The binder covers a mostly helical face of a GntR family transcriptional regulator from Phycisphaerales, where arginines and lysines lie among aromatic and small nonpolar side chains. The binder, a minibinder of 82 residues, meets this surface mainly with its first and third helices. Nothing here is measured at the bench: structures and binding effects alike are computational predictions.

Target sequence: MESNNAQRAYEHVFGKLVSGQYKPGTRLRYGPIGKEIGVSATPVREAIGRLASQGYVSLVPNLGAVVREPDRDEIVELYEIRTALECCAVQKAASNRTTQQLDYLVELLTQMRQFATLLRDDKLAVLSPEQMNHYLAVDESFHAYIMQLAGNKRLLKMVRDLRILARIFRDYERDRPRFKQVVSTYRYHAQLVNAIRKGSADKASQWMKQHIMTGLAEMLHSHDKRHAQSQWD

Starting binder: MSSEDEFWDILDYYEEELFQLYEESLDDGGGDSDVTKKEKKKAAKEMKKDVKKYIKKPKSKEDKKEFREQADLLLEIFGLKV

A model of the two together, with the target as the first chain:
Amino acid sequence: MESNNAQRAYEHVFGKLVSGQYKPGTRLRYGPIGKEIGVSATPVREAIGRLASQGYVSLVPNLGAVVREPDRDEIVELYEIRTALECCAVQKAASNRTTQQLDYLVELLTQMRQFATLLRDDKLAVLSPEQMNHYLAVDESFHAYIMQLAGNKRLLKMVRDLRILARIFRDYERDRPRFKQVVSTYRYHAQLVNAIRKGSADKASQWMKQHIMTGLAEMLHSHDKRHAQSQWD
Amino acid sequence: MSSEDEFWDILDYYEEELFQLYEESLDDGGGDSDVTKKEKKKAAKEMKKDVKKYIKKPKSKEDKKEFREQADLLLEIFGLKV
């Protein structure tokens, strides 16, 4: 029972990080988090230490932790590594996939399209926080499955860790995708599925690179907008 | 040259036009005017015409089916039928 408390604390904090409930710069205090889930501060400290070793938070001596807030260079460096690894993975996926594996990608693609029609039908500017969590989960499943098809377990783990970090760096309160961005993501994913279906490794790589570069531009735009306000002091 | 690139270029062109019309309907208080509805239908017809021309070039039956489906799915996203 006590051996599970650190894992419970880890999953609680990690879930809030990736869902955007803890935005970059948020201070994480051991005591209040322990109260939220009914554990003492000790397993929370252990869980946050684990998250810090993964690079998701920065430890503040005697005060807890802070969700990492990347500078512009760190965002660019992260996406450079993502591009190299994810393009490699999708090339291997295009060479390795079966018909059944393709059908599952098409199912995920259908779910991504449904978020676009949801925004249109309800005339929403952005997805709600709950809808955003579902959207991100479908996107993660799509990319994780492509990484599995690559057949390299080390590559899969590295890409997943980089994608989680990119997700944590994002300020979802200010940066939820609009209709145009949801449709654009669906279109890139459709192009990827088509390239994988045809075994076109070079095309799959080209579409993945463009998709990642679009995500980088969006993240830099959001980052630059926030920091433009602070630089006019 | 890759005929796939031409297909995706066709979709990119009309996607941008449909986005502009979608955003105009939001700026007008969230309702479609009769003019905006006609412009959306015109764009949908022109996109299907261009896709049809593209498909007539030598392609496999499987490729033709997929390209038609992708064009139809894009129109569905914008609430359109042709």

Every target residue we discuss is numbered above 100, and lower numbers belong to the binder. Each round modifies the incumbent, the best design so far, and is judged against it.

Q: In the computational model, does E66Q+L73I tighten or loosen the complex?

A: It tightens the modelled complex. On helix 3, Q66 rests against the target's R197 in place of the glutamate's salt bridge. I73 keeps the leucine's contact with R113 and adds Y186, so its branched side chain may suit this spot better. Neither replacement can take sole credit, and both enter the incumbent.

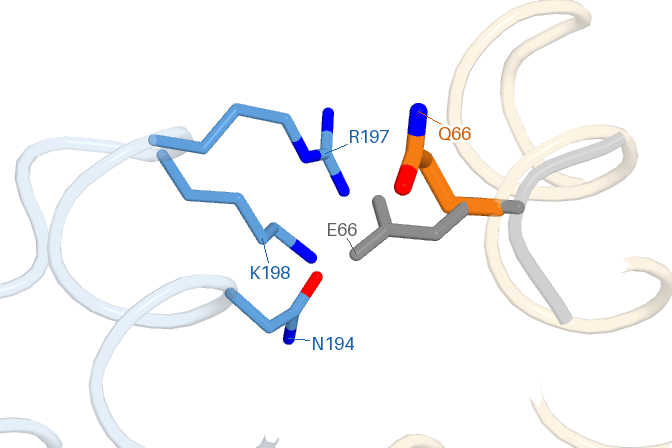
E66Q beside the target's N194, R197 and K198, with the old side chain gray, the new one orange and target residues blue. Dashes in these pictures mark polar contacts in a single prediction; a bond that most other predictions lack is treated as absent in the text.

Q: Which better describes D63Y+I73V: a stronger predicted binder than the incumbent, or a weaker one?

A: A far weaker one, with no reliable docked arrangement. Tyrosine cannot make D63's salt bridges to the target's R197 and K198, and valine has less reach toward R113 and Y186. Either loss could be responsible.

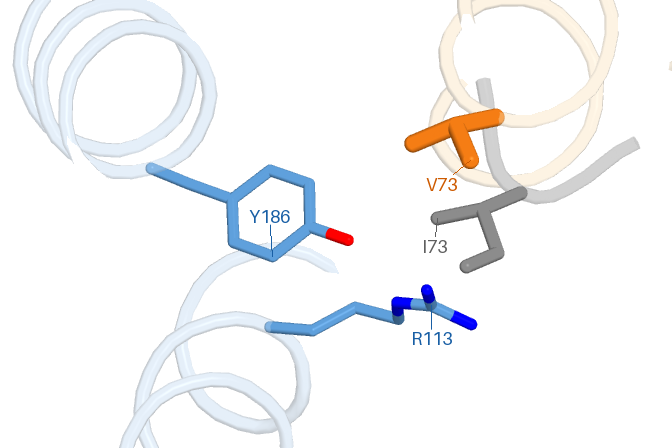
I73V with the target's R113 and Y186.

Q: Is Q66A+I77Q expected to keep, gain or lose binding?

A: It is likely to lose a great deal, and the model cannot place it with confidence. Alanine shortens the side chain that lay against R197. Glutamine puts a polar amide where I77, also on helix 3, touched the target's F179, V183 and Y186. Burying it may be costly, but the paired changes leave that uncertain.

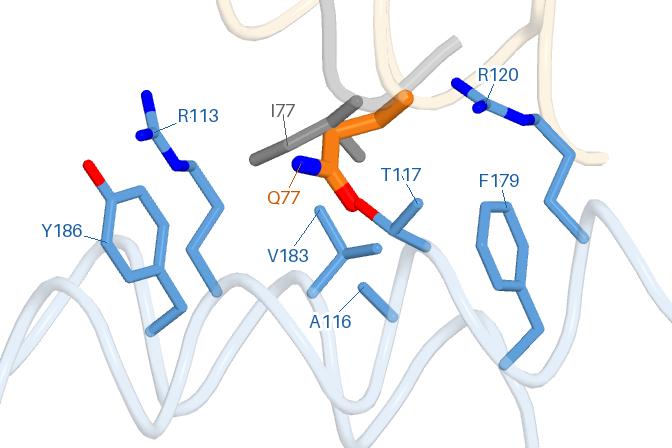
I77Q among target residues including R120, F179, V183 and Y186.

Q: Should we prioritize Q70Y when choosing which binders to make?

A: There is no particular reason to, as predicted binding is about unchanged. Q70, on helix 3, only grazes the target's Y186 and A190, whereas tyrosine lies against A190 and N194. Added contact need not bring an advantage, and the incumbent stays.

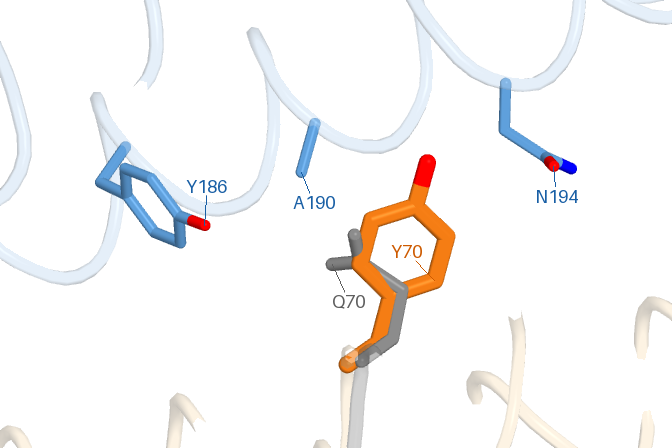
Q70Y with the target's Y186, A190 and N194.

Q: Does the model suggest that D5Y favours or disfavours binding?

A: It disfavours predicted binding. Near the start of helix 1, D5 forms a salt bridge with the target's K203. Tyrosine instead hydrogen-bonds to Q206 and leans on W207, and the binder's E4 picks up K203. These contacts apparently do not repay the loss of an acid on a basic surface.

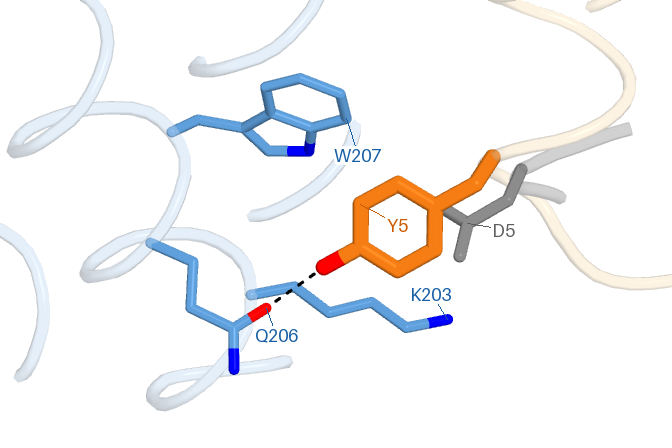
D5Y with the target's K203, Q206 and W207.

Q: Does Y22L+F78W tighten or loosen the modelled complex?

A: It loosens it greatly, leaving no trustworthy predicted pose. Y22 on helix 1 and F78 on helix 3 both touch the target's F179, and Y22 also meets R120. One side chain shrinks while the other grows, and this round alone cannot separate their effects.

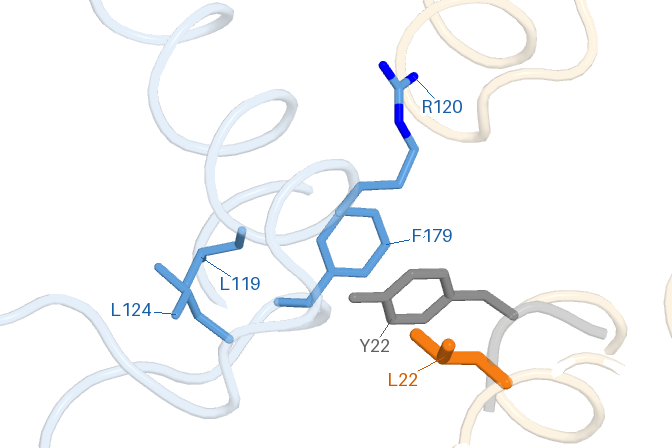
Y22L with the target's L119, R120, L124 and F179.

Q: Is F19Q+F78L predicted to bind more strongly than the incumbent, or more weakly?

A: Much more weakly. On helix 1, F19 lies against the target's F179 and K180, but glutamine retains only K180. L78 still reaches F179, though without a ring. Stripping aromatic surface from around F179 is a plausible cause, with the blame impossible to divide.

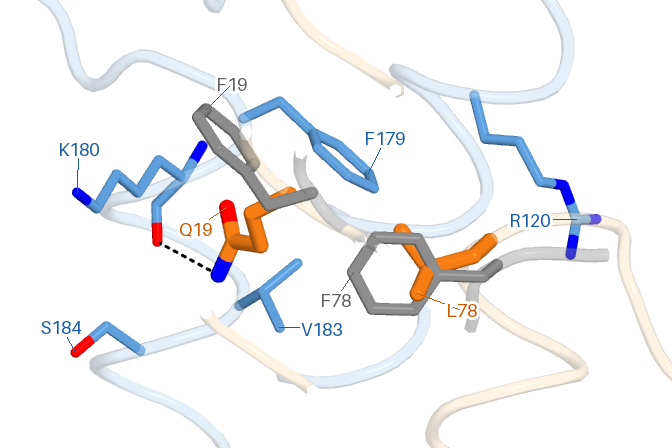
F19Q+F78L near the target's R120, F179, K180 and V183.

Q: Would you expect E4K to keep, gain or lose binding?

A: It is predicted to lose heavily. E4, on helix 1, hydrogen-bonds to the target's N194 and pairs with K198. Lysine finds no lasting partner, and the binder's D63 also loses its bridge to R197. Placing positive charge beside K198 probably turns attraction into repulsion.

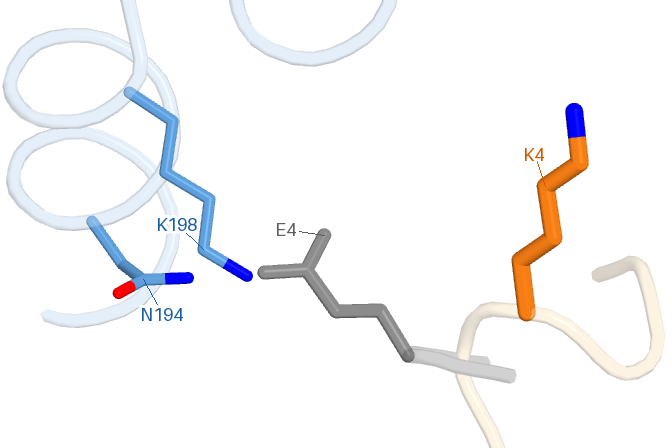
E4K with the target's N194 and K198.

Q: Does E15A deserve priority among binders to make?

A: Not particularly, since computed binding stays about level. In mid-helix 1, E15 touches the target's V183 and forms a salt bridge with R187, which alanine merely brushes. That bridge seems dispensable, perhaps because the binder's D12 also pairs with R187. We keep E15.

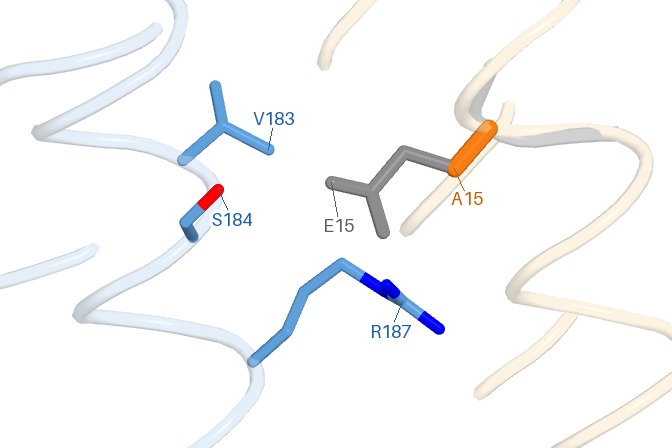
E15A with the target's V183, S184 and R187.

Q: Is Q66M favourable or unfavourable to binding in the model?

A: Neither, to any clear degree. Methionine settles against the target's N194 instead of R197, and the binder's Q70 gains a hydrogen bond to Y186. The flexible nonpolar chain appears to trade one contact for another, and the incumbent stands.

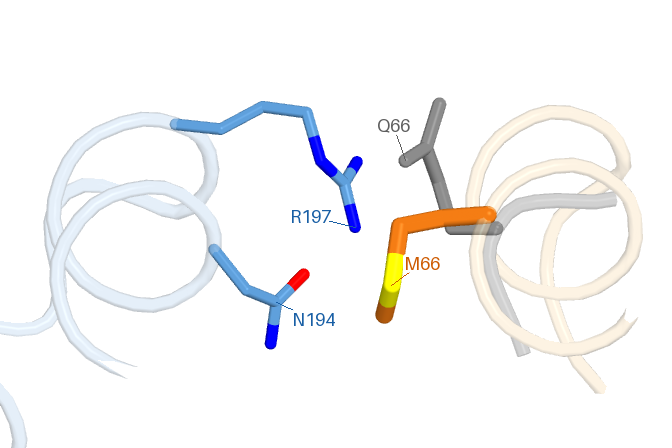
Q66M with the target's N194 and R197.

Q: Does Q66F make the computed complex tighter or looser?

A: The prediction is tighter. Phenylalanine lies against both N194 and R197 of the target, whereas glutamine and methionine each engage only one or the other. A broad, rigid ring plausibly spans them better. The Q70 bond to Y186 appears again, but methionine produces it too without benefit. F66 joins the incumbent.

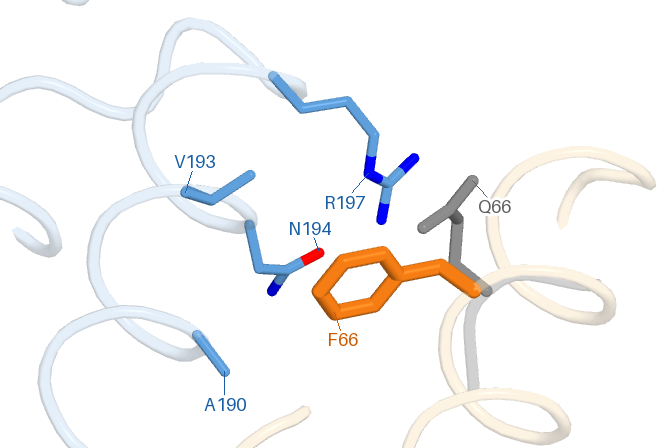
Q66F with the target's A190, V193, N194 and R197.

Q: Is Y22L on its own a stronger or weaker predicted binder than this incumbent?

A: Neither; it is expected to bind about equally and is not adopted. Leucine preserves the tyrosine's contacts with the target's R120 and F179, so a ring seems unnecessary here. This points toward F78W, or the combination, in the earlier Y22L+F78W result, although the incumbent has since changed.

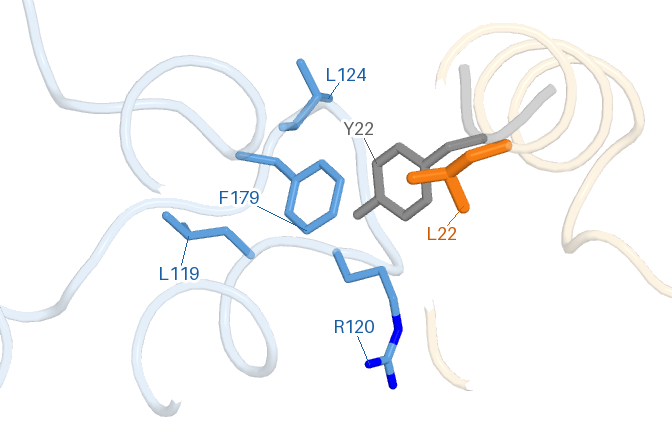
Y22L beside the target's L119, R120, L124 and F179.

Q: Is E76D expected to keep, gain or lose binding?

A: It is likely to keep it. This helix 3 residue hydrogen-bonds to the target's R120 through its backbone, which aspartate does as well. The shorter acid adds a salt bridge to R113 without evident reward, so E76 remains.

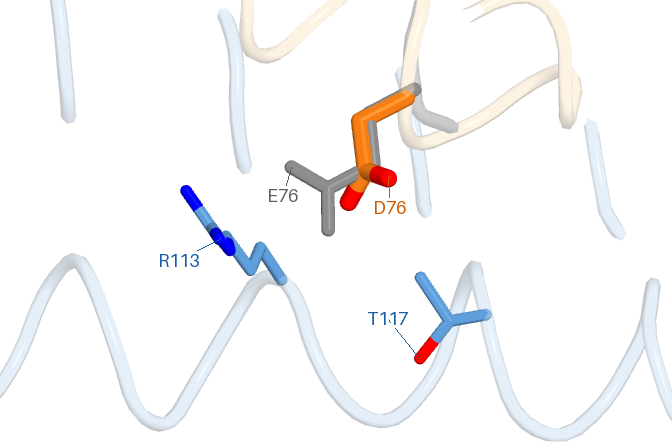
E76D with the target's R113 and T117.

Q: Should W8N+E76D move up our list of binders to make?

A: No, move it down, because predicted binding falls. W8, on helix 1, covers the target's A190, Q191 and W207. Asparagine hydrogen-bonds to Q191 and touches W207 but gives up A190, while the binder's E4 loses its bond to N194. D76 retains only the backbone bond to R120. Since E76D alone is neutral, losing the large indole is the likelier cause.

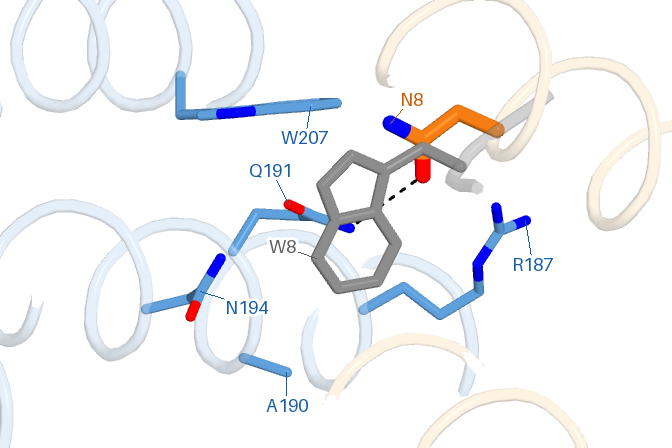
W8N with the target's R187, A190, Q191, N194 and W207.

Q: By prediction, does D12S favour or disfavour binding?

A: It does neither appreciably. Serine gives up this helix 1 residue's salt bridge to the target's R187 and makes no stable contact of its own. This mirrors E15A: either acid may suffice while the other remains. The incumbent keeps D12.

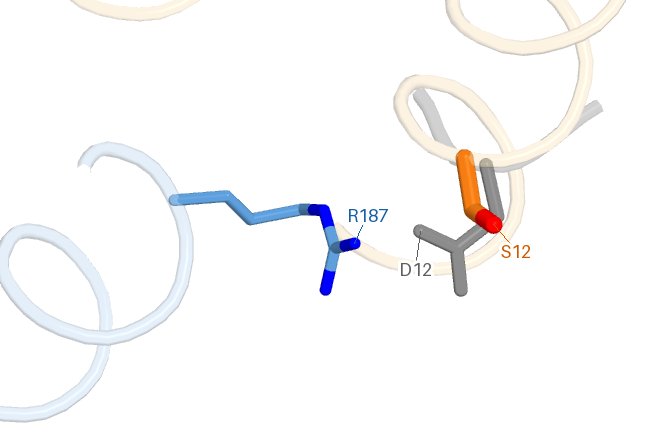
D12S with the target's R187.

Q: In the model, does W8N+F19L tighten or loosen the complex?

A: It loosens the predicted complex. N8 hydrogen-bonds to the target's R187 and touches W207, but leaves A190 and Q191. L19 holds F179 and K180 while losing V183, and the binder's E16 loses its bridge to K180. The decline resembles the other W8N variant's, so we cannot tell whether F19L adds harm.

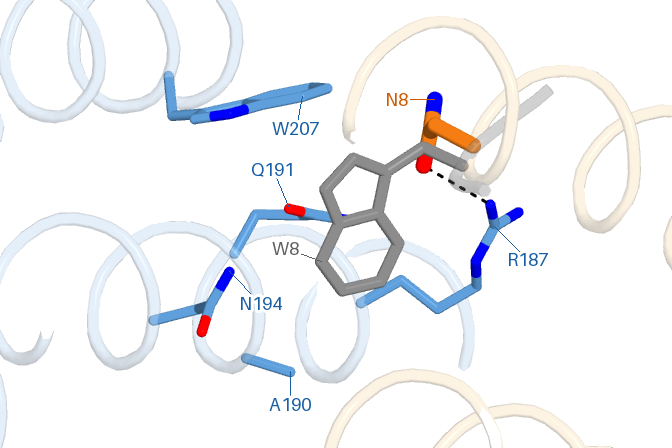
W8N near the target's R187, A190, Q191, N194 and W207.

Q: Is E76D+I77M a stronger or a weaker predicted binder than the incumbent?

A: Neither; it is modelled as roughly equivalent and is not kept. D76 again pairs with the target's R113. Methionine retains the isoleucine's contact with A116 and exchanges F179 for V183 and Y186. Both backbone bonds to R120 persist, suggesting that another nonpolar chain can serve at position 77.

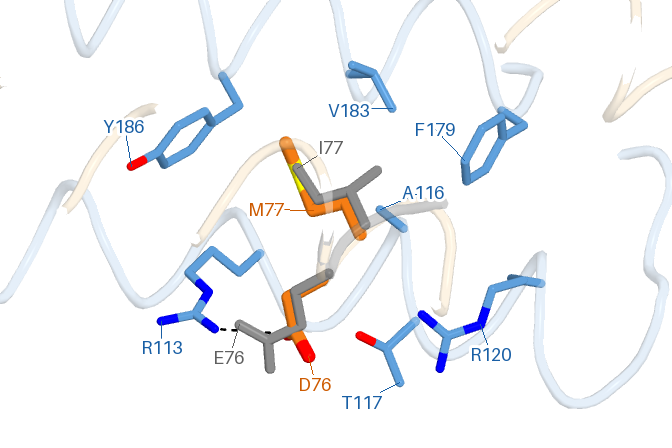
E76D+I77M among target residues including R113, R120, F179, V183 and Y186.

The best design overall carries E66F+L73I. It is predicted to bind far better than the start, with a confidently modelled interface.

Final binder: MSSEDEFWDILDYYEEELFQLYEESLDDGGGDSDVTKKEKKKAAKEMKKDVKKYIKKPKSKEDKKFFREQADILLEIFGLKV

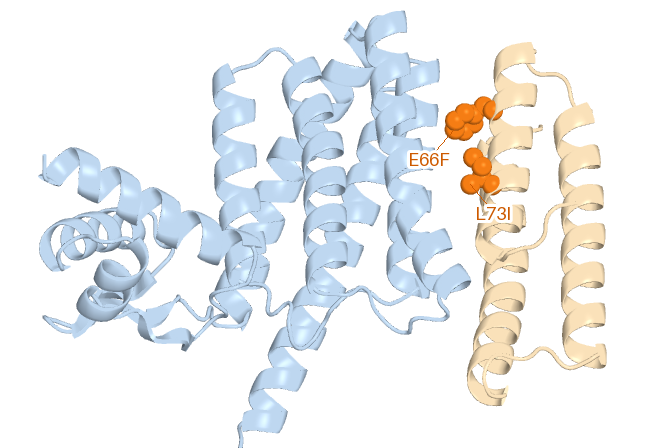
The whole final complex, with the target pale blue, the binder pale orange and side chains that differ from the start as orange spheres.

What, then, does this target want? The predictions favour acids at binder positions 4 and 5, facing the target's K198 and K203, with tryptophan at 8 over A190, Q191 and W207. On helix 3 they favour phenylalanine at 66, across N194 and R197. Isoleucine at 73, against R113 and Y186, and aspartate at 63, beside R197 and K198, look worth keeping, though both are tested only in paired replacements.

Around the target's F179, the predictions favour a nonpolar cluster: phenylalanines at binder positions 19 and 78, tyrosine or leucine at 22, and isoleucine or methionine at 77. Positions 70 and 76 allow some freedom, and either acid facing R187, D12 or E15, can go singly.

They argue against lysine at 4, tyrosine at 5 and asparagine at 8. On the less direct evidence of paired changes, they also discourage glutamine at 19 or 77 and resizing F78.